# Substitutions in a minibinder against a DUF4304 domain-containing protein

The target is a DUF4304 domain-containing protein from Pseudonocardiaceae.

Target sequence: MESDIERNAQDWFRFMVDTNLAPGLRALGFFGVGRRFRIEGASHWGEVLVEQARSFTARAVRFTVHVGVISRDEWAEQLRVRPYYPANEVTRTHAGWQAPIGELVTVAGHSIGELWWELEVGRPFDSLSNEVLTAVREFALPAIRTHMDRT

Starting binder: MSEFERELRRMSRAELRRLLREYERAARSYERAYRIAPGLSPAEQAASAPEVGGGPIPLSSSLYLQIAEGLRARARLIADAIEELDR

A model of the two together, with the target as the first chain:
């Protein structure tokens, strides 16, 4: 029973990502599986990565979103210099522009720095997932588009 | 060291003090919004919500405290930068 609580938090997080976040991100123009989702621009790749916090309890998982943009030319250059990089991964390659979503959320012109959500076992997560998708639509997508317009 | 911290190191004392006041004011606005939200309808919450730089957050008040905490954490970094200039 107690070990099921820890698996349940992780299992529910995976379920929420697959059932709520992935379809919502696809509706915003992203494609992907698991926790990595990409959006194609005219000359750039954009990416959101759903990142789970390392620390969690048996009943809760914290998570955030990491956002990245790289030009196709720069990505091809990075693959040539470091051919071991996964071709489908934009963020975490130390190339291009990237930021945690909390840096993209501004209030009165000032970034809040961090934004984390918490999934708790036993609580519905439709509202939680809608908040995540709203943050992506309102803050991550505009930032991705801004950085895609740079040449 | 974060990119924000690097930016602070390029700022003057006057700029840092102005920025600190702005962060603290915004944090207090969100803390207040968090305290009053349970007694408000959704329409009243939207009308009283602090604005954000990308426009209004479509607001669950559940985020207000976390936003204020983020702003307070950044305010501490700004205050630390001011103290370093004073050394």
């Amino acid at each position: 029973m107690e070990s099921d609580i820890e698996r349940n938090a992780q299992d529910w997080f995976r379920f929420m990502v697959d059932t709520n976040l992935a379809p919502g991100l696809r509706a915003l123009g992203f494609f992907g599986v698991g926790r990595r989702f990409r959006i194609e621009g005219a000359s750039h790749w954009g990416e959101v990565l759903v990142e789970q916090a390392r620390s969690f309890t048996a009943r809760a998982v914290r998570f955030t979103v990491h956002v990245g943009v790289i030009s196709r030319d720069e990505w091809a250059e990075q693959l040539r210099v470091r051919p071991y990089y996964p071709a489908n991964e934009v963020t975490r390659t130390h190339a291009g522009w990237q930021a945690p979503i909390g840096e993209l959320v501004t209030v009165a012109g000032h970034s809040i720095g961090e934004l984390w959500w918490e999934l708790e076992v036993g609580r519905p997560f439709d509202s939680l997932s809608n908040e995540v998708l709203t943050a992506v639509r309102e803050f991550a997508l505009p930032a991705i588009r801004t950085h895609m317009d740079r040449t | 060291m974060s990119e924000f911290e690097r930016e602070l190191r390029r700022m003057s004392r006057a700029e840092l003090r102005r920025l600190l006041r702005e962060y603290e004011r915004a944090a207090r606005s969100y803390e207040r919004a968090y305290r009053i939200a349970p007694g408000l309808s959704p329409a009243e919450q939207a009308a009283s919500a602090p604005e954000v730089g990308g426009g209004p957050i479509p607001l669950s008040s559940s985020l207000y405290l976390q936003i204020a905490e983020g702003l307070r954490a950044r305010a501490r970094l700004i205050a630390d930068a001011i103290e370093e200039l004073d050394r």

All structures and binding effects described here are computed rather than measured.

## Gly53 to Ser

The predicted verdict on binder Gly53 to Ser is neutral, so the starting design remains the current lead. This loop glycine only grazes target Ala108, whereas serine hydrogen-bonds to the backbone of target Thr106. The binder also shifts, and the new bonds bring no net advantage.

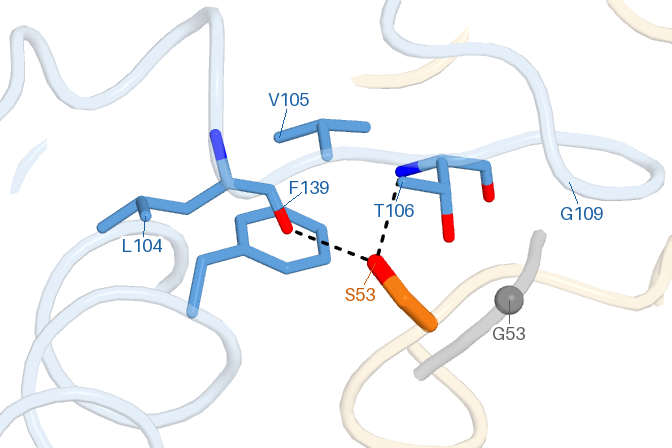
Gly53 to Ser, with the old residue gray, the new one orange, and target Leu104, Val105, Thr106, Gly109 and Phe139 blue. Throughout, dashed lines are the polar contacts of just the one model drawn; the text counts only contacts that most of the models share.

## Val52 to Pro

Modelling suggests that binder Val52 to Pro leaves recognition of the target about the same, and it is not kept. Both residues merely brush target Ala108, so the loop seems to tolerate proline's rigid ring without profiting from it.

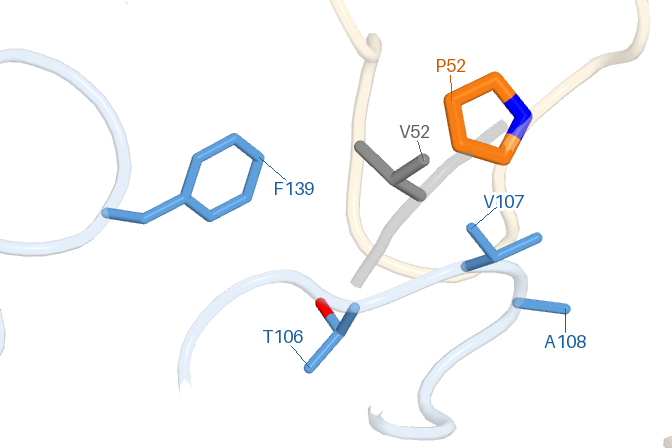
Val52 to Pro, with target Thr106, Val107, Ala108 and Phe139.

## Tyr23 to Thr

With binder Tyr23 changed to Thr, the complex is predicted to weaken. The tyrosine, on helix 2, rests against target His110, and threonine is probably too short to replace that ring contact. The mutant cannot be placed reliably, and Tyr23 stays.

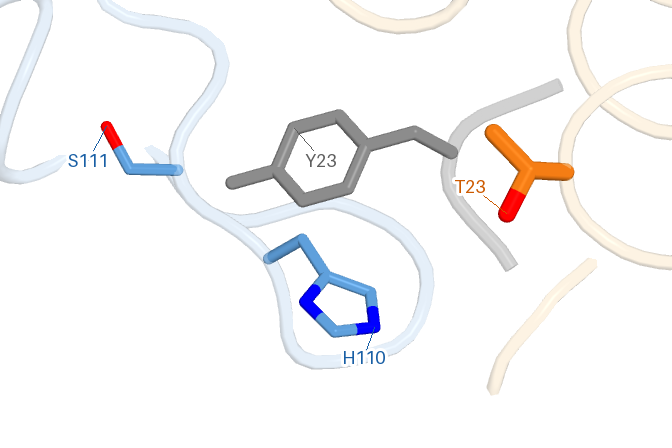
Tyr23 to Thr, with target His110 and Ser111.

## Ser60 to Lys

When Ser60 to Lys enters the current lead, predicted binding declines. This loop serine touches target Glu131 and hydrogen-bonds to it. Lysine might seem a natural partner for glutamate, but the mutant has no dependable binding mode. Perhaps the site suits a short donor, and serine is retained.

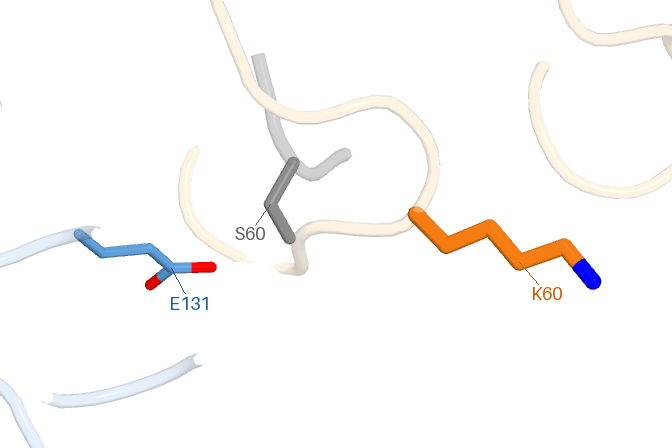
Ser60 to Lys, laid onto the earlier design's pose beside target Glu131.

## Gln66 to Ile

The calculation places binder Gln66 to Ile level with the current lead, which stands. On helix 4, glutamine lies against target Leu115 and hydrogen-bonds to the backbone of target Trp116. Isoleucine cannot make that bond, but in a shifted pose it contacts target Leu115 and Glu131, which may compensate.

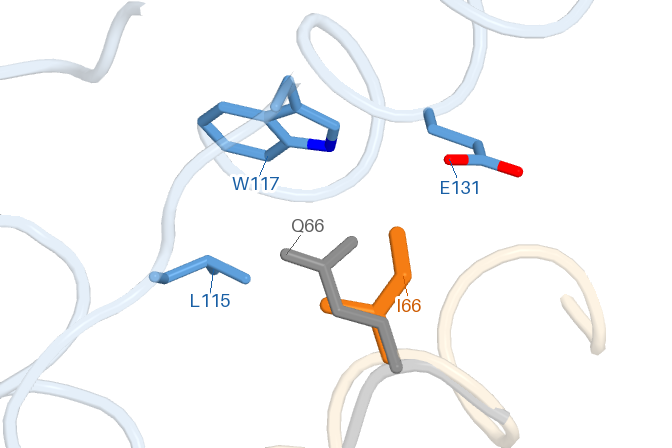
Gln66 to Ile, with the old binder laid onto the new pose beside target Leu115, Trp117 and Glu131.

## Ser62 to Lys

Ser62 to Lys is expected to make the binder less potent than the current lead, and is dropped. This helix 4 serine also hydrogen-bonds to target Glu131. The mutant's placement is uncertain, but complementary charge apparently cannot replace a small, well-positioned hydroxyl.

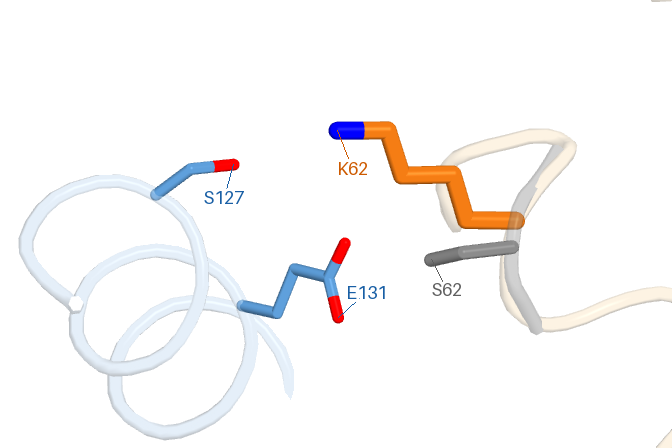
Ser62 to Lys, laid onto the earlier design's pose beside target Ser127 and Glu131.

## Val52 to Leu

For binder Val52 to Leu, the computed verdict is neutral. Where valine only skims target Ala108, the longer leucine reaches target Val107 and Phe139. The hydrophobic match looks sensible, yet it earns no clear gain, so valine stays.

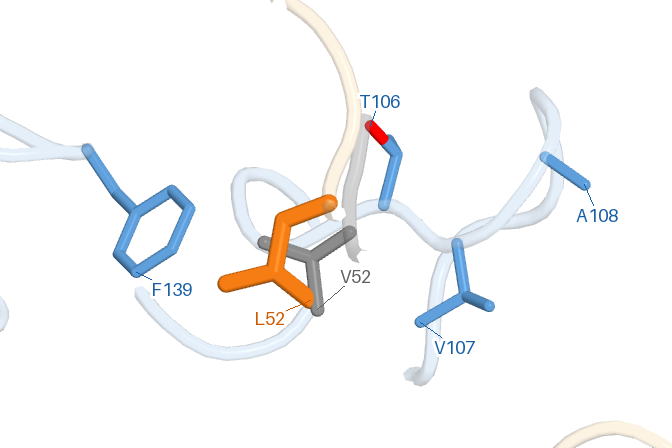
Val52 to Leu, with target Thr106, Val107, Ala108 and Phe139.

## Leu63 to Asn

The model suggests that binder Leu63 to Asn hinders recognition, and it is set aside. Leucine, on helix 4, sits against target Leu115 and Glu131. No trustworthy arrangement emerges for the mutant, plausibly because a polar amide covers the target's leucine poorly.

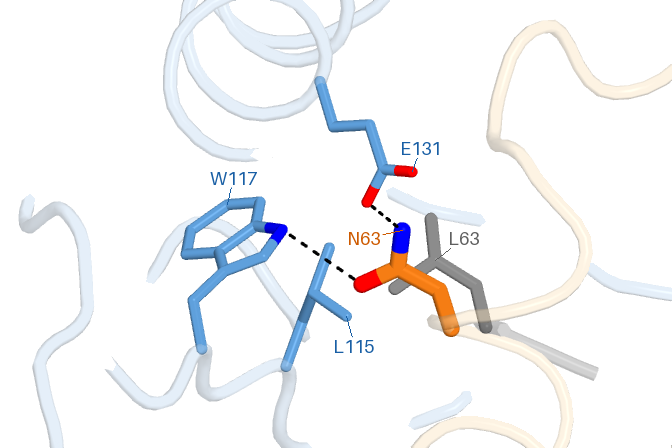
Leu63 to Asn, with target Leu115, Trp117 and Glu131.

## Gln66 to Lys

Owing to binder Gln66 to Lys, the modelled complex strengthens greatly, and this mutant becomes the current lead. Lysine preserves the contact with target Leu115 and the bond to the target's Trp116 backbone, and adds packing against target Trp117. Its long aliphatic stem and positive tip both suit an aromatic neighbour.

Adjustments elsewhere may contribute. Binder Leu63 reaches target Thr134, binder Ile67 trades target Ile112 for Val105, and binder Arg74 bonds to the backbone of target Ser111. Binder Ser60, however, loses its bond to target Glu131.

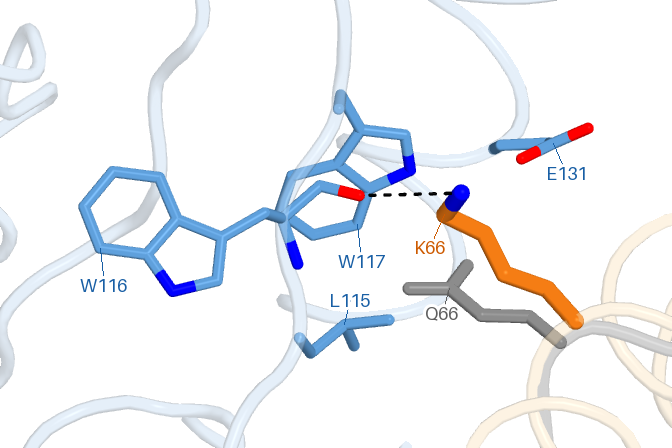
Gln66 to Lys, with the old binder laid onto the new pose beside target Leu115, Trp116, Trp117 and Glu131.

## Arg74 to Ala

When Arg74 to Ala is introduced into the current lead, predicted binding falls sharply. From helix 4, arginine lies along target Ser111 and Ile112 and hydrogen-bonds to the former's backbone. Alanine has neither the reach nor a side-chain donor, which probably explains why the mutant finds no convincing fit. Arginine stays.

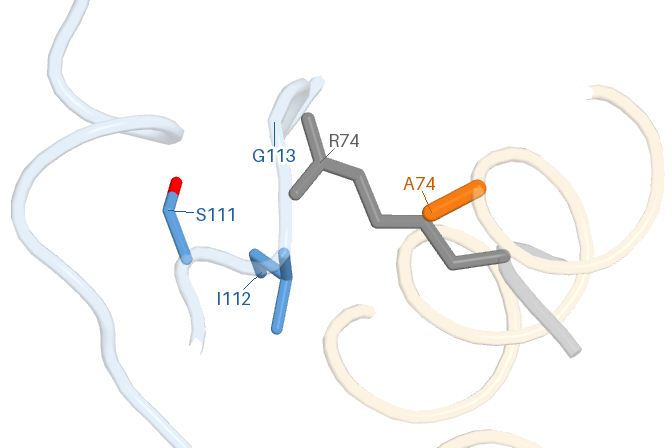
Arg74 to Ala, with target Ser111, Ile112 and Gly113.

## Tyr30 to Phe

The prediction puts binder Tyr30 to Phe above the current lead, and it is carried forward with Lys66. Either ring, on helix 2, meets target Val107, and removing the hydroxyl may suit that nonpolar partner. Elsewhere, binder Val52 gains contact with target Phe139, binder Ile67 regains target Ile112, and binder Gly53 forms a main-chain hydrogen bond with target Thr106. The benefit may therefore come from better overall seating.

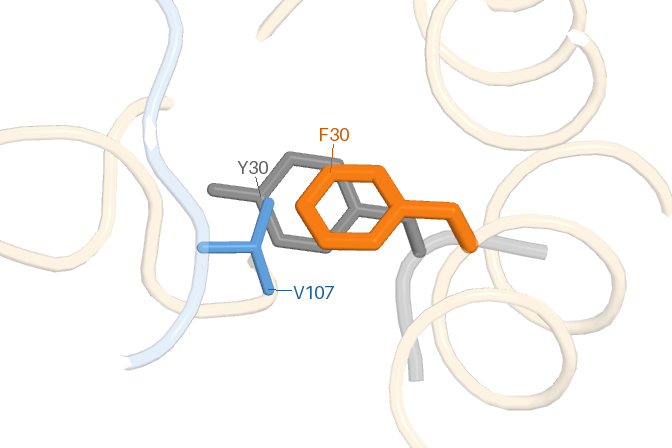
Tyr30 to Phe, with target Val107.

## Arg74 to Lys

Arg74 to Lys is expected to leave the binder about as potent as the current lead, and is not adopted. Lysine reproduces the packing against target Ser111 and Ile112, along with the backbone bond. Taken with the alanine mutant, this suggests that either long, positive donor will serve.

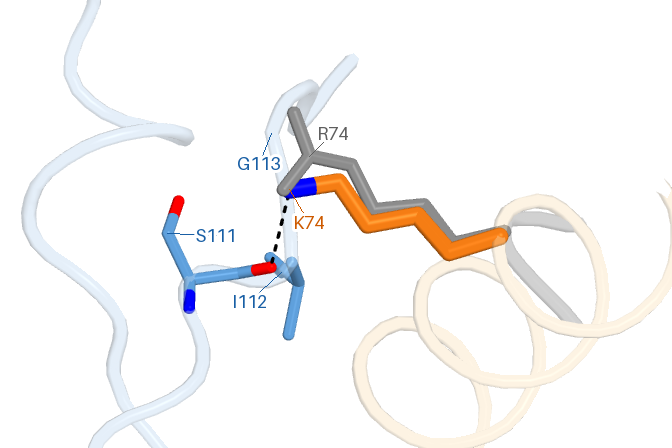
Arg74 to Lys, with target Ser111, Ile112 and Gly113.

## Ile67 to Leu

The computed verdict on binder Ile67 to Leu is a large loss, so isoleucine stays. On helix 4 it nestles against target Val105 and Ile112, both of which leucine scarcely reaches. The two side chains are equal in size, so the position of the branch probably decides the fit.

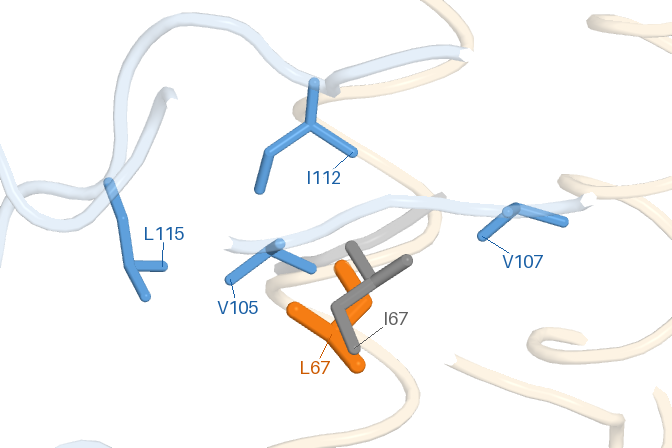
Ile67 to Leu, with target Val105, Val107, Ile112 and Leu115.

## Lys66 to Glu

Modelling suggests that binder Lys66 to Glu severely hinders recognition, and lysine is retained. Glutamate forms a salt bridge with the target's Arg62 but gives up target Leu115, Trp116 and Trp117. The ion pair apparently cannot repay those losses, and a negative charge may also sit badly near target Glu131.

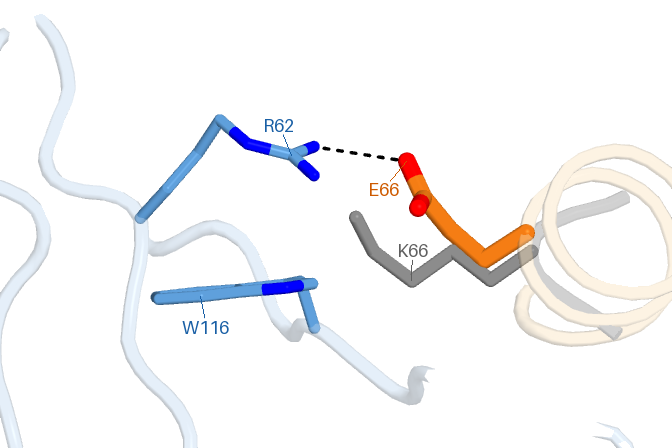
Lys66 to Glu, with the old binder laid onto the new pose beside target Arg62 and Trp116.

## Ala26 to Phe

With binder Ala26 changed to Phe, the complex is predicted to hold much as before. Alanine, on helix 2, already touches target Val107, and the ring extends that contact to target Ala108 and His110. There seems to be room for bulk but little reward, and the current lead is unchanged.

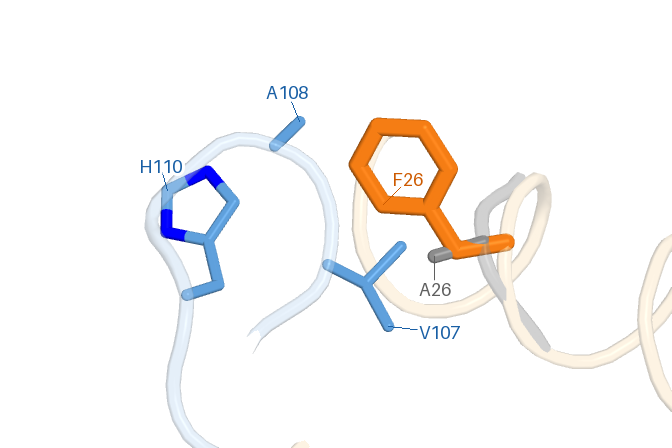
Ala26 to Phe, with target Val107, Ala108 and His110.

## Val52 to Ala

When Val52 to Ala is made in the current lead, computed binding declines. In this background the loop valine contacts target Val107 and Phe139, while alanine keeps only the latter. Binder Ile67 also loses target Ile112. A methyl group is probably too small for a site that tolerated proline and leucine earlier, so valine stays.

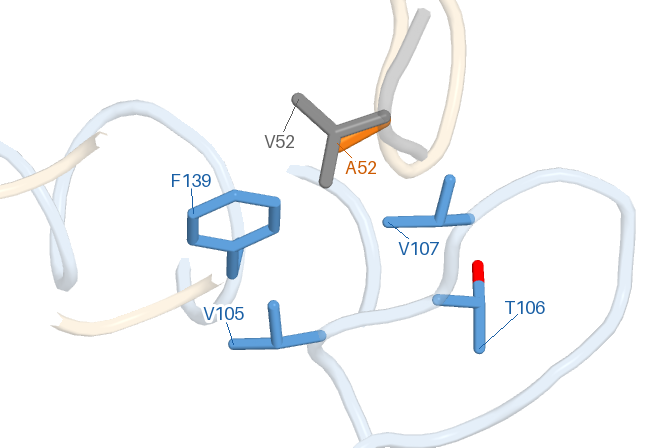
Val52 to Ala, with target Val105, Thr106, Val107 and Phe139.

## Tyr34 to His

The calculation ranks binder Tyr34 to His above the current lead, and the substitution is kept. Neither residue, on helix 2, makes a persistent target contact, so direct interactions do not explain the gain. Elsewhere, binder Lys66 exchanges its bond to the target's Trp116 backbone for a salt bridge with target Glu131, and binder Leu71 leaves target Val107. The effect may be indirect.

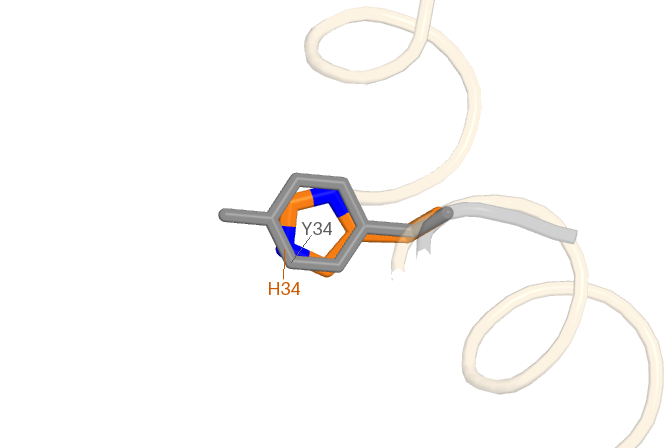
Tyr34 to His, with no target residue close enough to be drawn.

## What this target wants from a binder

The best design combines Gln66 to Lys, Tyr30 to Phe and Tyr34 to His. It is predicted to bind far better than the start, and its interface is modelled with confidence.

Final binder: MSEFERELRRMSRAELRRLLREYERAARSFERAHRIAPGLSPAEQAASAPEVGGGPIPLSSSLYLKIAEGLRARARLIADAIEELDR

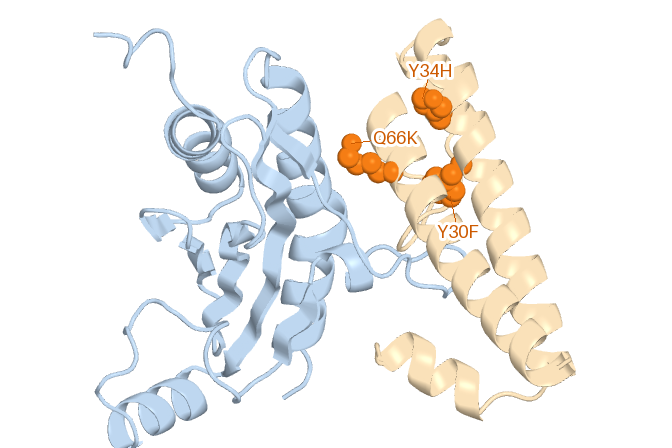
The whole final complex, with the target pale blue, the binder pale orange, and side chains that differ from the start as orange spheres.

On binder helix 4, the predictions favor lysine at 66, lying against target Leu115 and Trp117 within reach of Glu131. They also favor arginine or lysine at binder position 74, against target Ser111 and Ile112. In the final design that arginine also pairs with target Glu103. Binder Leu63 and Ile67 supply hydrophobic packing, the first against target Leu115 and the second against target Val105 and Ile112.

On binder helix 2, they favor Tyr23 against target His110, Phe30 against target Val107 and, for unclear reasons, histidine at 34. Binder loop position 52 appears to need a nonpolar side chain larger than alanine, while serine is preferred to lysine at 60 and 62.

The predictions argue against shortening binder residues 23, 52 or 74, and against asparagine at 63, glutamate at 66 or even the conservative leucine at 67. Extra contacts alone, as with binder Phe26, Leu52 or Ser53, bring no clear predicted gain.